# Reshaping a nanobody against a TerB family protein

The surface this nanobody covered was mostly helical, with hydrophobic side chains at its center and polar and charged ones around them. It belongs to a TerB family tellurite resistance protein from Burkholderiales, and the sequence used may be just one domain.

Target sequence: MRKYPQNSPQSAARIIALTIVADGDLGQPELALLDELEVHAQLGLEREALHEVFDNFCADLLSGNRLVRSGDCPVDDYTLVELLDEIDAPALRRQVLDLCVRVAEADDHVADGESAVLVAAVAHWGLQHQMLRAVEAL

Starting nanobody: QVQLVESGGGLVQSGDSLRLSCTASGRGIRILSMGWYRQAPGKRRELVADILDDRNIFYADSVKGRFTISRDNTKDTVYLQMNSLKPEDTAVYYCNAILIRDLEDYWGKGTQVTVSS

Predicted starting complex, target first:
């Protein structure tokens, strides 16, 4: 798996792309959804830069044999943690989750894998307690 | 519209058990996490337990070893098994869910649990 700078738009883009990569289906329909949702603009990337990140990510997953067909998550736990560890800025973590949600809500055909990626990110980053604490002030 | 409905509260004696349940309903809802909070008179609402999945469960220190949270995703239902109840467990227990669509908290109306000595 290639490495990007900590908290880079490229690191964030890979996690968002993972939410739409169901059952190892790596292709243009997934890229078109990212374009439709303007994920590049949300991350401050040119559209072509996002496409390059997506293509490189798919290539790295395939060459590393990192795709998993069993269970709900499209990649193994080690790969997922490796991706999530490239992001430690709290604001960027929330932005990534919000974009993953937008992707999940827009793609009616990718139901189970989306939840696994969201659950893993929330759990790994410990964000469920922060969200719950914010609502406690109500 | 999302609704959370709690059940299973009541009046029990110290040392008794209760099981709370909460069912979330709504069109096309998908739930990230479910949990239980409680609020005793004159106190702030506090987290009791939450569950993302079987591998990601949290308990407040005051209830560890006595309470067990579980979730049935096919019914959008969370349970709280409360064993060895103490008077200090007396509170209104609120069900909570975080929905995938917006990552926001949704709340039930609460169910009273009263533990007499």
């Amino acid at each position: 798996m290639r490495k990007y700078p900590q908290n880079s738009p490229q690191s964030a883009a890979r996690i968002i792309a993972l939410t739409i990569v169901a059952d190892g289906d790596l292709g243009q329909p997934e890229l078109a959804l990212l374009d439709e949702l303007e994920v590049h603009a949300q991350l401050g990337l040119e559209r072509e830069a996002l496409h390059e990140v997506f293509d490189n990510f798919c290539a790295d997953l395939l060459s590393g044999n990192r795709l998993v067909r069993s269970g709900d998550c499209p990649v193994d736990d080690y790969t997922l943690v490796e991706l999530l560890d490239e992001i430690d800025a709290p604001a960027l973590r929330r932005q990534v989750l919000d974009l993953c949600v937008r992707v999940a809500e827009a793609d009616d055909h990718v139901a189970d894998g989306e939840s696994a990626v969201l659950v893993a990110a929330v759990a790994h980053w410990g964000l469920q307690h922060q969200m719950l604490r914010a609502v406690e002030a109500l | 519209q999302v609704q959370l409905v709690e059940s299973g509260g009541g009046l029990v004696q110290s040392g008794d058990s209760l099981r709370l349940s909460c069912t979330a309903s709504g069109r096309g809802i998908r739930i990230l996490s479910m949990g239980w909070y409680r609020q005793a008179p004159g106190k702030r609402r506090e987290l009791v337990a939450d569950i993302l999945d079987d591998r990601n469960i949290f308990y407040a220190d005051s209830v560890k070893g006595r309470f067990t949270i579980s979730r049935d995703n096919t019914k959008d239902t969370v349970y709280l098994q409360m064993n060895s109840l103490k008077p200090e467990d007396t509170a209104v227990y609120y069900c909570n869910a975080i929905l995938i669509r917006d990552l926001e908290d949704y709340w039930g109306k609460g169910t009273q649990v009263t533990v007499s000595s």

All structures and changes in binding came from computation, with nothing measured in the lab. Residues are numbered sequentially along each chain, not by an antibody scheme. Every substitution was made in the binder, and each step was compared with the best design so far.

## Isoleucine in place of Arg30, tyrosine in place of Arg101

Arg30, in CDR1, formed a salt bridge with the target's Glu105, while Arg101, in CDR3, grazed the target's Val101 and Glu105. With isoleucine and tyrosine in their places, the binder was predicted to bind less strongly, and both were dropped.

The variant could not be placed reliably. Removing positive charge near a glutamate may have hurt, though neither substitution was tested alone.

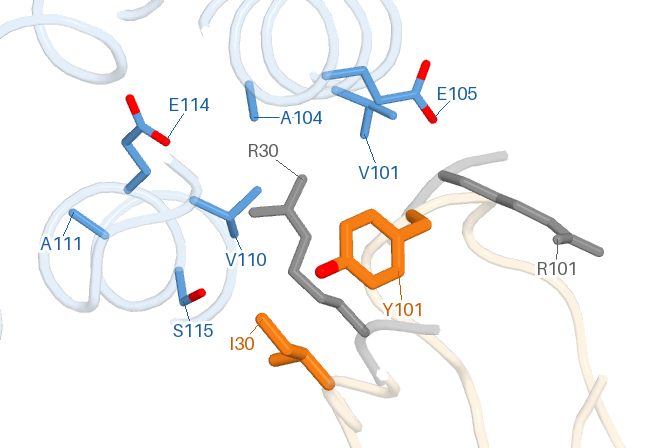
Isoleucine in place of Arg30 and tyrosine in place of Arg101 near the target's Val101, Glu105 and Glu114, with old side chains gray, new ones orange and target residues blue. The close-ups each come from a single predicted structure, whose polar contacts are dashed; some don't hold up in repeat predictions, and the text doesn't count them.

## Valine in place of Arg30, asparagine in place of Leu32

This step put valine at the salt-bridging position 30 and asparagine in place of Leu32, a CDR1 residue resting on the target's Leu118, Val119 and Val122. The modelled complex was far looser, and the pair was discarded.

No dependable pose emerged. A polar amide would be a poor match for that greasy patch, but the missing arginine could also have contributed.

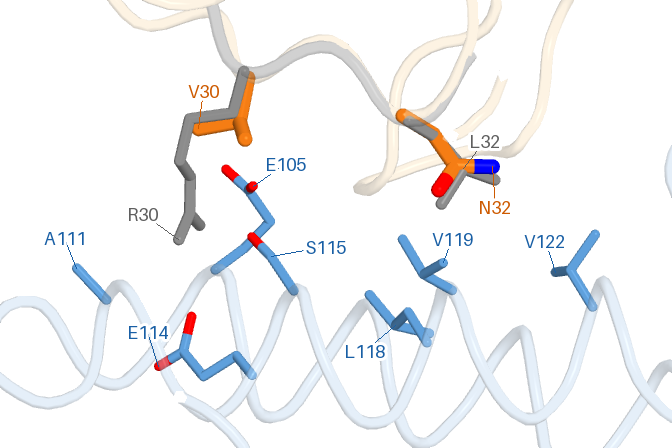
Valine in place of Arg30 and asparagine in place of Leu32, laid onto the earlier pose near the target's Glu105, Leu118, Val119 and Val122.

## Lysine in place of Arg30

Lysine kept the positive charge with which Arg30 paired with the target's Glu105. No real effect on affinity was expected, so arginine stayed.

The lysine only brushed the target's Ala111 and Ser115, suggesting that this particular salt bridge was dispensable.

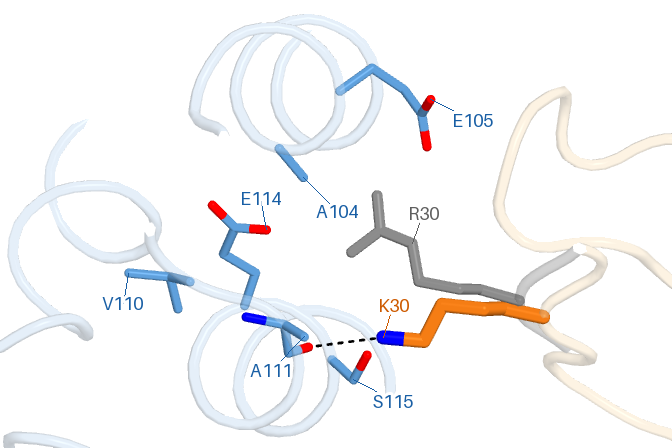
Lysine in place of Arg30 near the target's Glu105, Ala111 and Ser115.

## Phenylalanine in place of Leu52, isoleucine in place of Phe58

In CDR2, Leu52 lay against the target's Val122, Ala123 and Gln128, and Phe58 against its His129. With phenylalanine at 52 and isoleucine at 58, computed affinity declined, and neither was kept.

Both positions stayed hydrophobic, so altered shape was a possible cause, but there was no trustworthy pose to check.

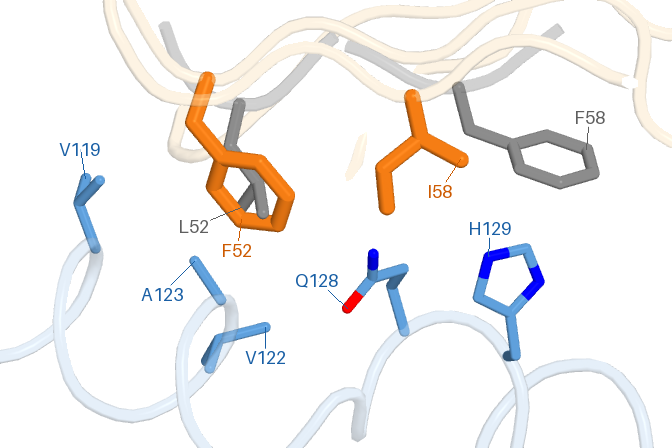
Phenylalanine in place of Leu52 and isoleucine in place of Phe58 near the target's Val122, Ala123, Gln128 and His129.

## Asparagine in place of Phe58, valine in place of Asn96

Asparagine replaced the ring lying on the target's His129, and valine replaced Asn96, a CDR3 residue that just reached the target's Leu132. Once both were in, the predicted interaction was strengthened, and this became the best design so far.

Asn58 only skimmed the target's Gln128, and Val96 its Leu132. Elsewhere, the binder's Leu32 and Leu103 met the target's Met131, and its Glu104 formed a salt bridge with the target's Arg133, while its Leu47 left Leu132. The benefit may have come from this resettling of the interface.

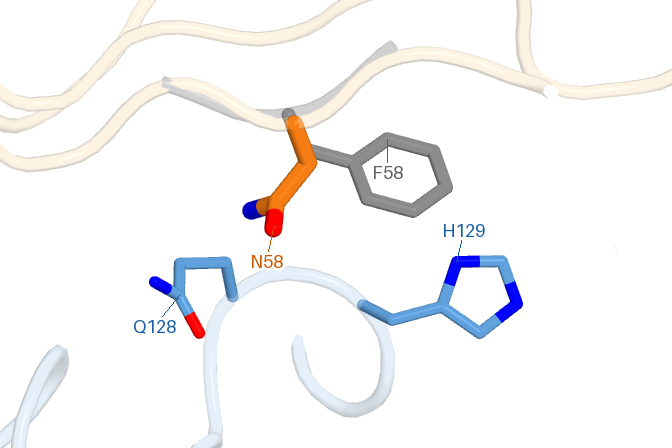
Asparagine in place of Phe58 beside the target's Gln128 and His129.

## Tyrosine in place of Asp53, valine in place of Leu103

Asp53, in CDR2, hardly touched the target's Val119, whereas Leu103, in CDR3, nestled against its Leu97, Val101 and Met131. Tyrosine at 53 with valine at 103 was expected to lower affinity sharply, and both were rejected.

The pose was uncertain. Valine may have been too short for that hydrophobic cluster, or losing the aspartate may have been costly.

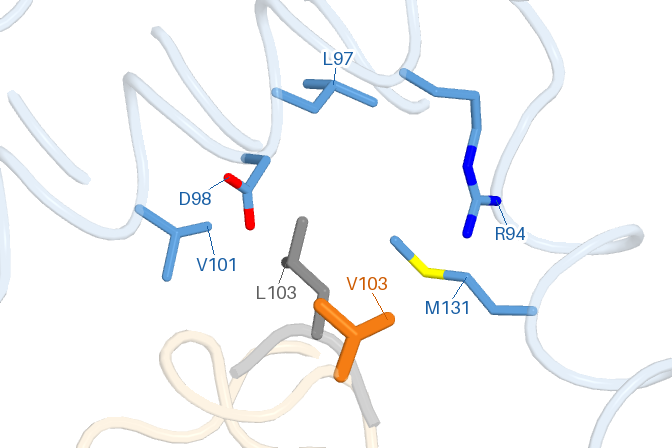
Valine in place of Leu103 near the target's Leu97, Val101 and Met131.

## Isoleucine in place of Ser33

Ser33, in CDR1, had no consistent contact with the target. Given isoleucine there, the binder was predicted to bind more strongly, and the substitution was carried forward.

Ile33 packed against the target's Gln128, Met131 and Leu132, probably filling space that serine left empty. The binder's Tyr37 traded packing on Leu132 for a hydrogen bond to its backbone, and the binder's Asp50 gained one to Gln128. The salt bridge to the target's Arg133 disappeared.

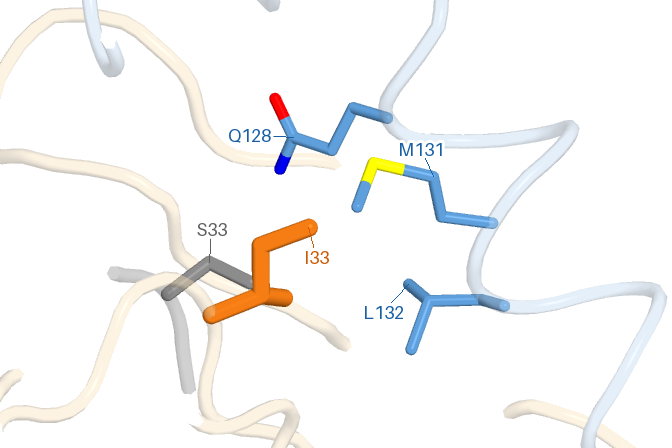
Isoleucine in place of Ser33 beside the target's Gln128, Met131 and Leu132.

## Tyrosine in place of Ile33, phenylalanine in place of Leu52

Aromatic rings replaced Ile33, on the target's Gln128, Met131 and Leu132, and Leu52, on its Val119, Val122, Ala123 and Gln128. The modelled complex was about as tight as before, so the best design so far stood.

Phe52 kept leucine's partners, while Tyr33 lost Met131. There seemed to be room for the rings but no net reward. This also hinted that phenylalanine alone did not explain the earlier decline with isoleucine at 58.

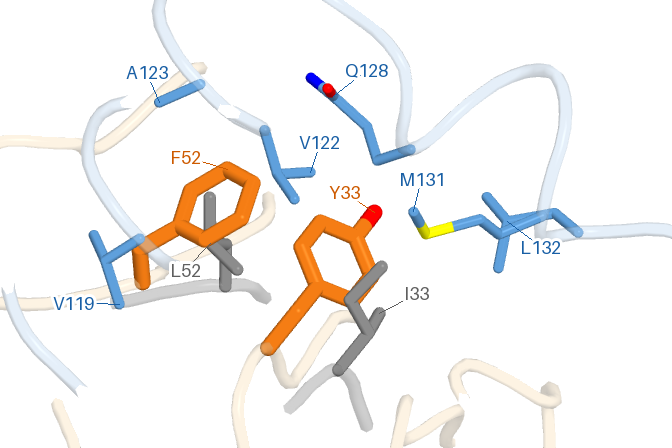
Tyrosine in place of Ile33 and phenylalanine in place of Leu52 near the target's Val119, Val122, Gln128 and Leu132.

## Phenylalanine in place of Ile98

Ile98, in CDR3, leaned on the target's Leu132. The predicted effect of phenylalanine there was detrimental, and isoleucine stayed.

The ring reached both Met131 and Leu132 of the target, but peripheral contacts with its Val110 and Glu136 vanished. The extra bulk may have nudged the binder out of position.

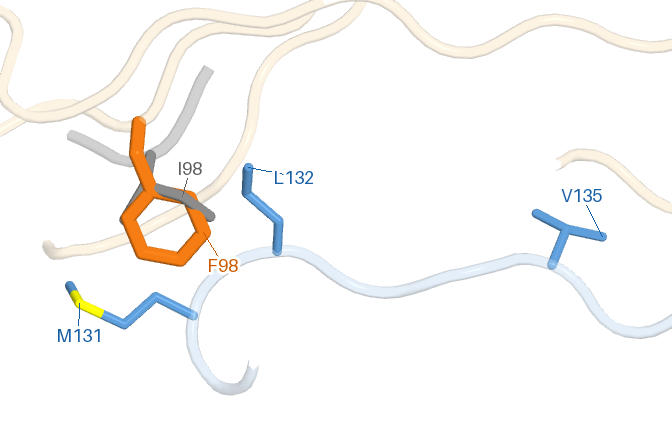
Phenylalanine in place of Ile98 near the target's Met131, Leu132 and Val135.

## Serine in place of Asp105

The binder's Asp105, in CDR3, sat against the target's Val135. In silico, the serine variant's affinity improved, making it the best design so far.

Serine kept that contact, and the binder's Leu32 slipped off the target's Met131, so the contacts offered little explanation. A neutral hydroxyl may be easier than a carboxylate to shelter beside a hydrophobic residue.

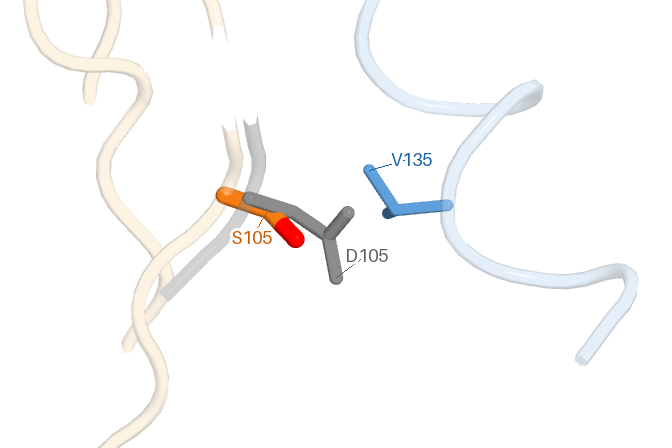
Serine in place of Asp105 beside the target's Val135.

## Lysine in place of Ile98, phenylalanine in place of Arg101

Lysine replaced Ile98, on the target's Leu132, and phenylalanine replaced Arg101, which lay along the target's Glu105. With both made, the computed interaction was badly undermined, and they were abandoned.

Phe101 packed against the target's Ala104, Glu105 and Val110, but Lys98 barely reached its Met131 and Leu132. The binder's Leu32 and Ile100 both left the target's Leu118, and its Tyr37 lost the hydrogen bond to Leu132. Charge beside hydrophobic residues at 98, lost charge at 101, or both could have been responsible.

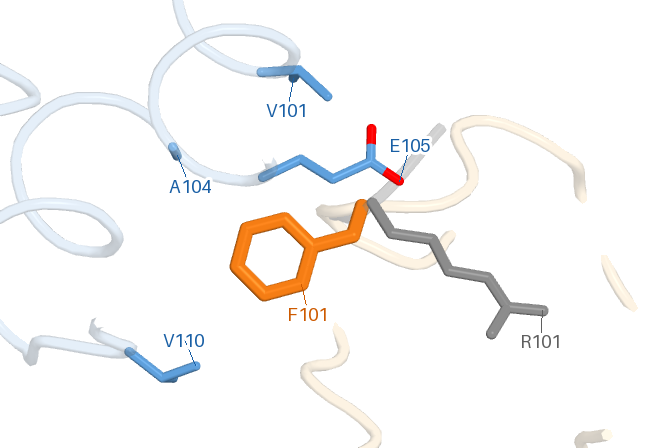
Phenylalanine in place of Arg101 near the target's Val101, Ala104, Glu105 and Val110.

## Leucine in place of Ile33, asparagine in place of Leu52

Ile33 and Leu52 together covered a stretch of the target from Val119 to Leu132. Leucine at 33 with asparagine at 52 was expected to reduce affinity greatly, and neither was retained.

No convincing pose was found. Since the aromatic pair had been tolerated, a polar residue on the target's Val119 and Val122 was the likelier problem, although leucine was not cleared.

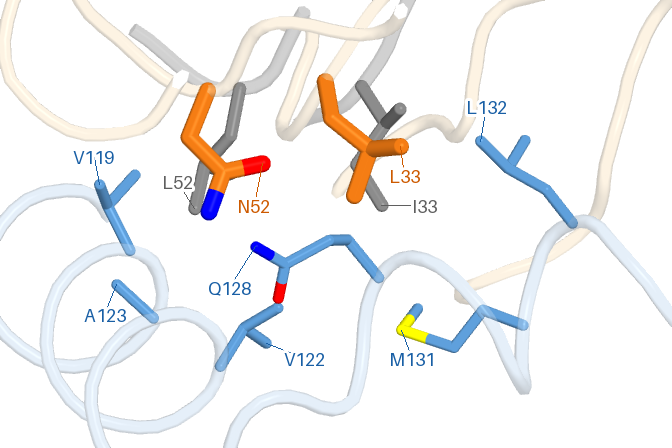
Leucine in place of Ile33 and asparagine in place of Leu52 near the target's Val119, Val122, Gln128 and Leu132.

## Lysine in place of Arg30, with Ser105 present

Arg30 now rested on the target's Ala111 and hydrogen-bonded to its Ser115. With lysine instead, the binder was predicted to bind about as strongly, and arginine remained.

Lys30 formed a salt bridge with the target's Asp112, apparently exchanging one polar contact for another of similar worth.

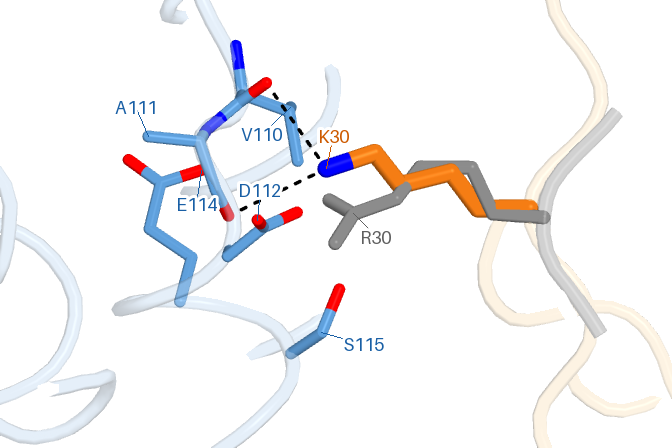
Lysine in place of Arg30 near the target's Ala111, Asp112 and Ser115.

## Leucine in place of Asp50, asparagine in place of Ile98

Asp50, in CDR2, hydrogen-bonded to the target's Gln128 and touched its Leu132, as did Ile98 in the latter case. The complex with leucine at 50 and asparagine at 98 was modelled as tighter, and both were adopted.

Leu50 packed against the target's Gln128, His129 and Leu132. The binder's Asn98 and Ser105 hydrogen-bonded to the backbone of the target's Met131, and its Asn58 to Gln128, although Tyr37 and Asn56 of the binder lost their hydrogen bonds. The pair plausibly put hydrophobic surface over side chains and a polar group against exposed backbone, but their contributions could not be separated.

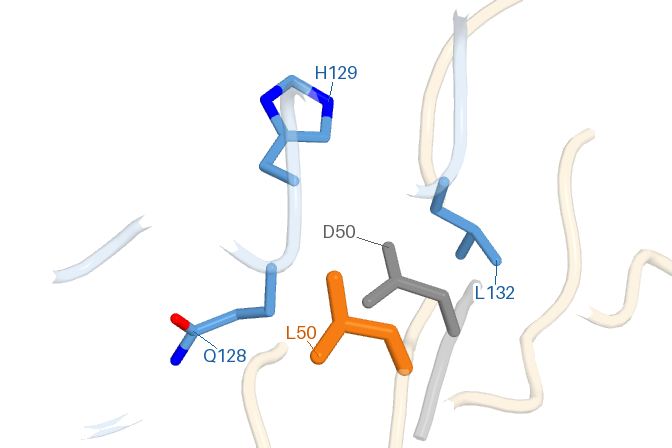
Leucine in place of Asp50 beside the target's Gln128, His129 and Leu132.

## Valine in place of Asp53

Asp53 still made only glancing contact with the target's Val119. The expected effect of valine on affinity was unfavorable, so aspartate stayed.

Val53 did pack against Val119, and the binder's Tyr37 gained a hydrogen bond to the target's His129, but its Asn58 lost the one to Gln128. Aspartate may have helped shape CDR2, which would also fit the earlier tyrosine variant.

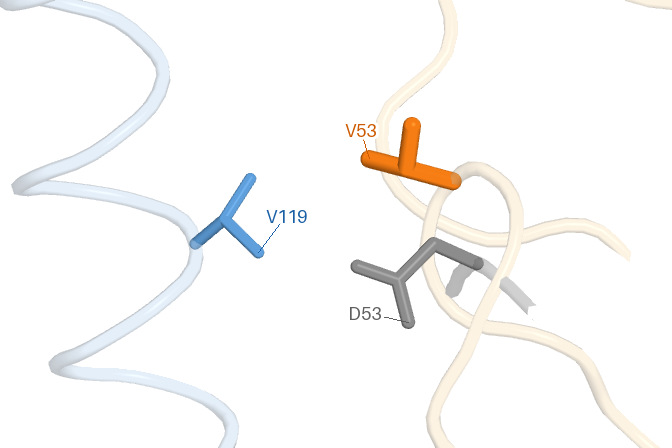
Valine in place of Asp53 beside the target's Val119, with the old binder laid onto the new pose.

## Isoleucine in place of Leu99

Leu99, in CDR3, made no lasting contact with the target. The isoleucine variant's computed affinity was on par with the best design so far, and leucine was kept.

Isoleucine did not engage the target either, which probably explained the indifference.

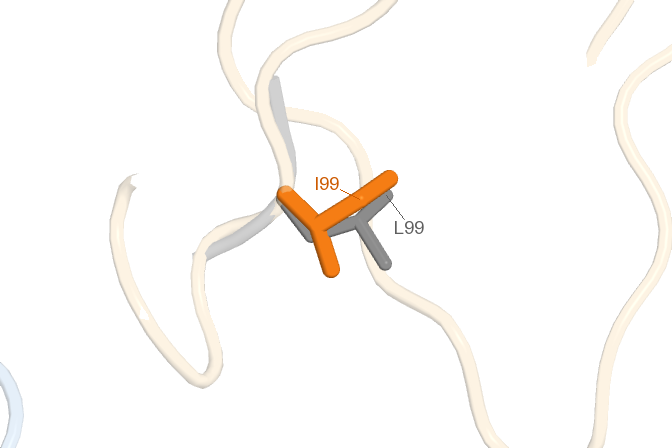
Isoleucine in place of Leu99, with no target residue close enough to draw.

## Glycine in place of Ser105

Ser105 now hydrogen-bonded to the backbone of the target's Met131 and Leu132 and packed against the latter. Once it became glycine, the predicted interaction was weakened, and serine was retained.

Gly105 scarcely touched Met131. Losing the hydroxyl probably cost those bonds, and glycine may also have loosened the loop.

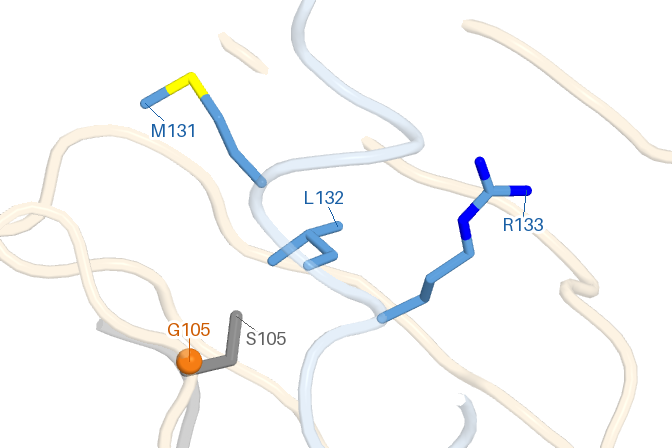
Glycine in place of Ser105 near the target's Met131, Leu132 and Arg133.

## Lysine in place of Arg30, with Leu50 and Asn98 present

Here Arg30 only grazed the target's Ala111 and Glu114. Lysine was expected to leave affinity essentially intact, and was not adopted.

Lys30 just reached the target's Val110, consistent with a rim position that had no fixed partner.

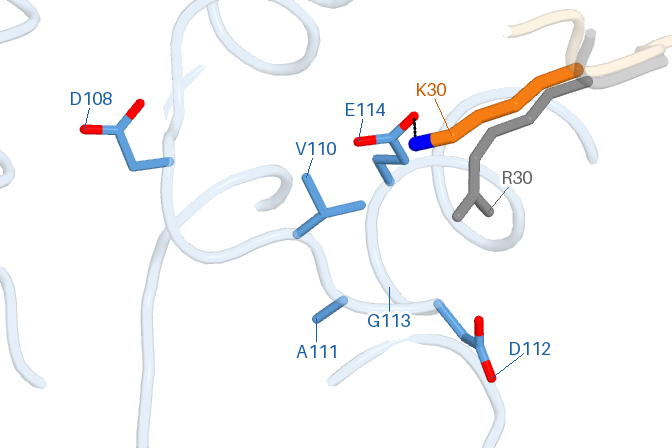
Lysine in place of Arg30 near the target's Val110, Ala111 and Glu114.

## The resulting design

The best design overall carried Ile33, Leu50, Asn58, Val96, Asn98 and Ser105. It had a confidently modelled interface and was predicted to bind far more strongly than the starting nanobody.

Final sequence: QVQLVESGGGLVQSGDSLRLSCTASGRGIRILIMGWYRQAPGKRRELVALILDDRNINYADSVKGRFTISRDNTKDTVYLQMNSLKPEDTAVYYCVANLIRDLESYWGKGTQVTVSS

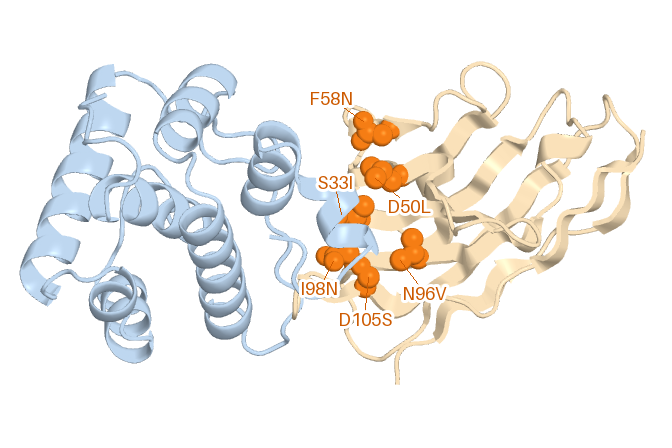
The whole final complex, with the target pale blue, the binder pale orange and side chains that differ from the start as orange spheres.

## What this target wants from a binder

The predictions favored hydrophobic cover over the helices. The binder's Leu32, Leu52 and Ile100 covered the target's Leu118, Val119, Val122 and Ala123, while its Leu103 reached the target's Leu97, Val101 and Met131. The binder's Ile33 and Leu50, supported by Tyr37, Leu47 and Val96, surrounded the target's Gln128, His129 and Leu132.

Beside that core, they favored small, neutral hydrogen-bonding groups: the binder's Asn58 for the target's Gln128, and its Asn98 and Ser105 for the backbone around Met131. Arginine and lysine served equally at binder position 30.

On the binder, the predictions argued against phenylalanine at 98, valine at 53, and aspartate or glycine at 105. Paired substitutions also warned, less conclusively, against polar residues at 32 and 52, lysine at 98, a shorter side chain at 103, and uncharged residues at 30 or 101.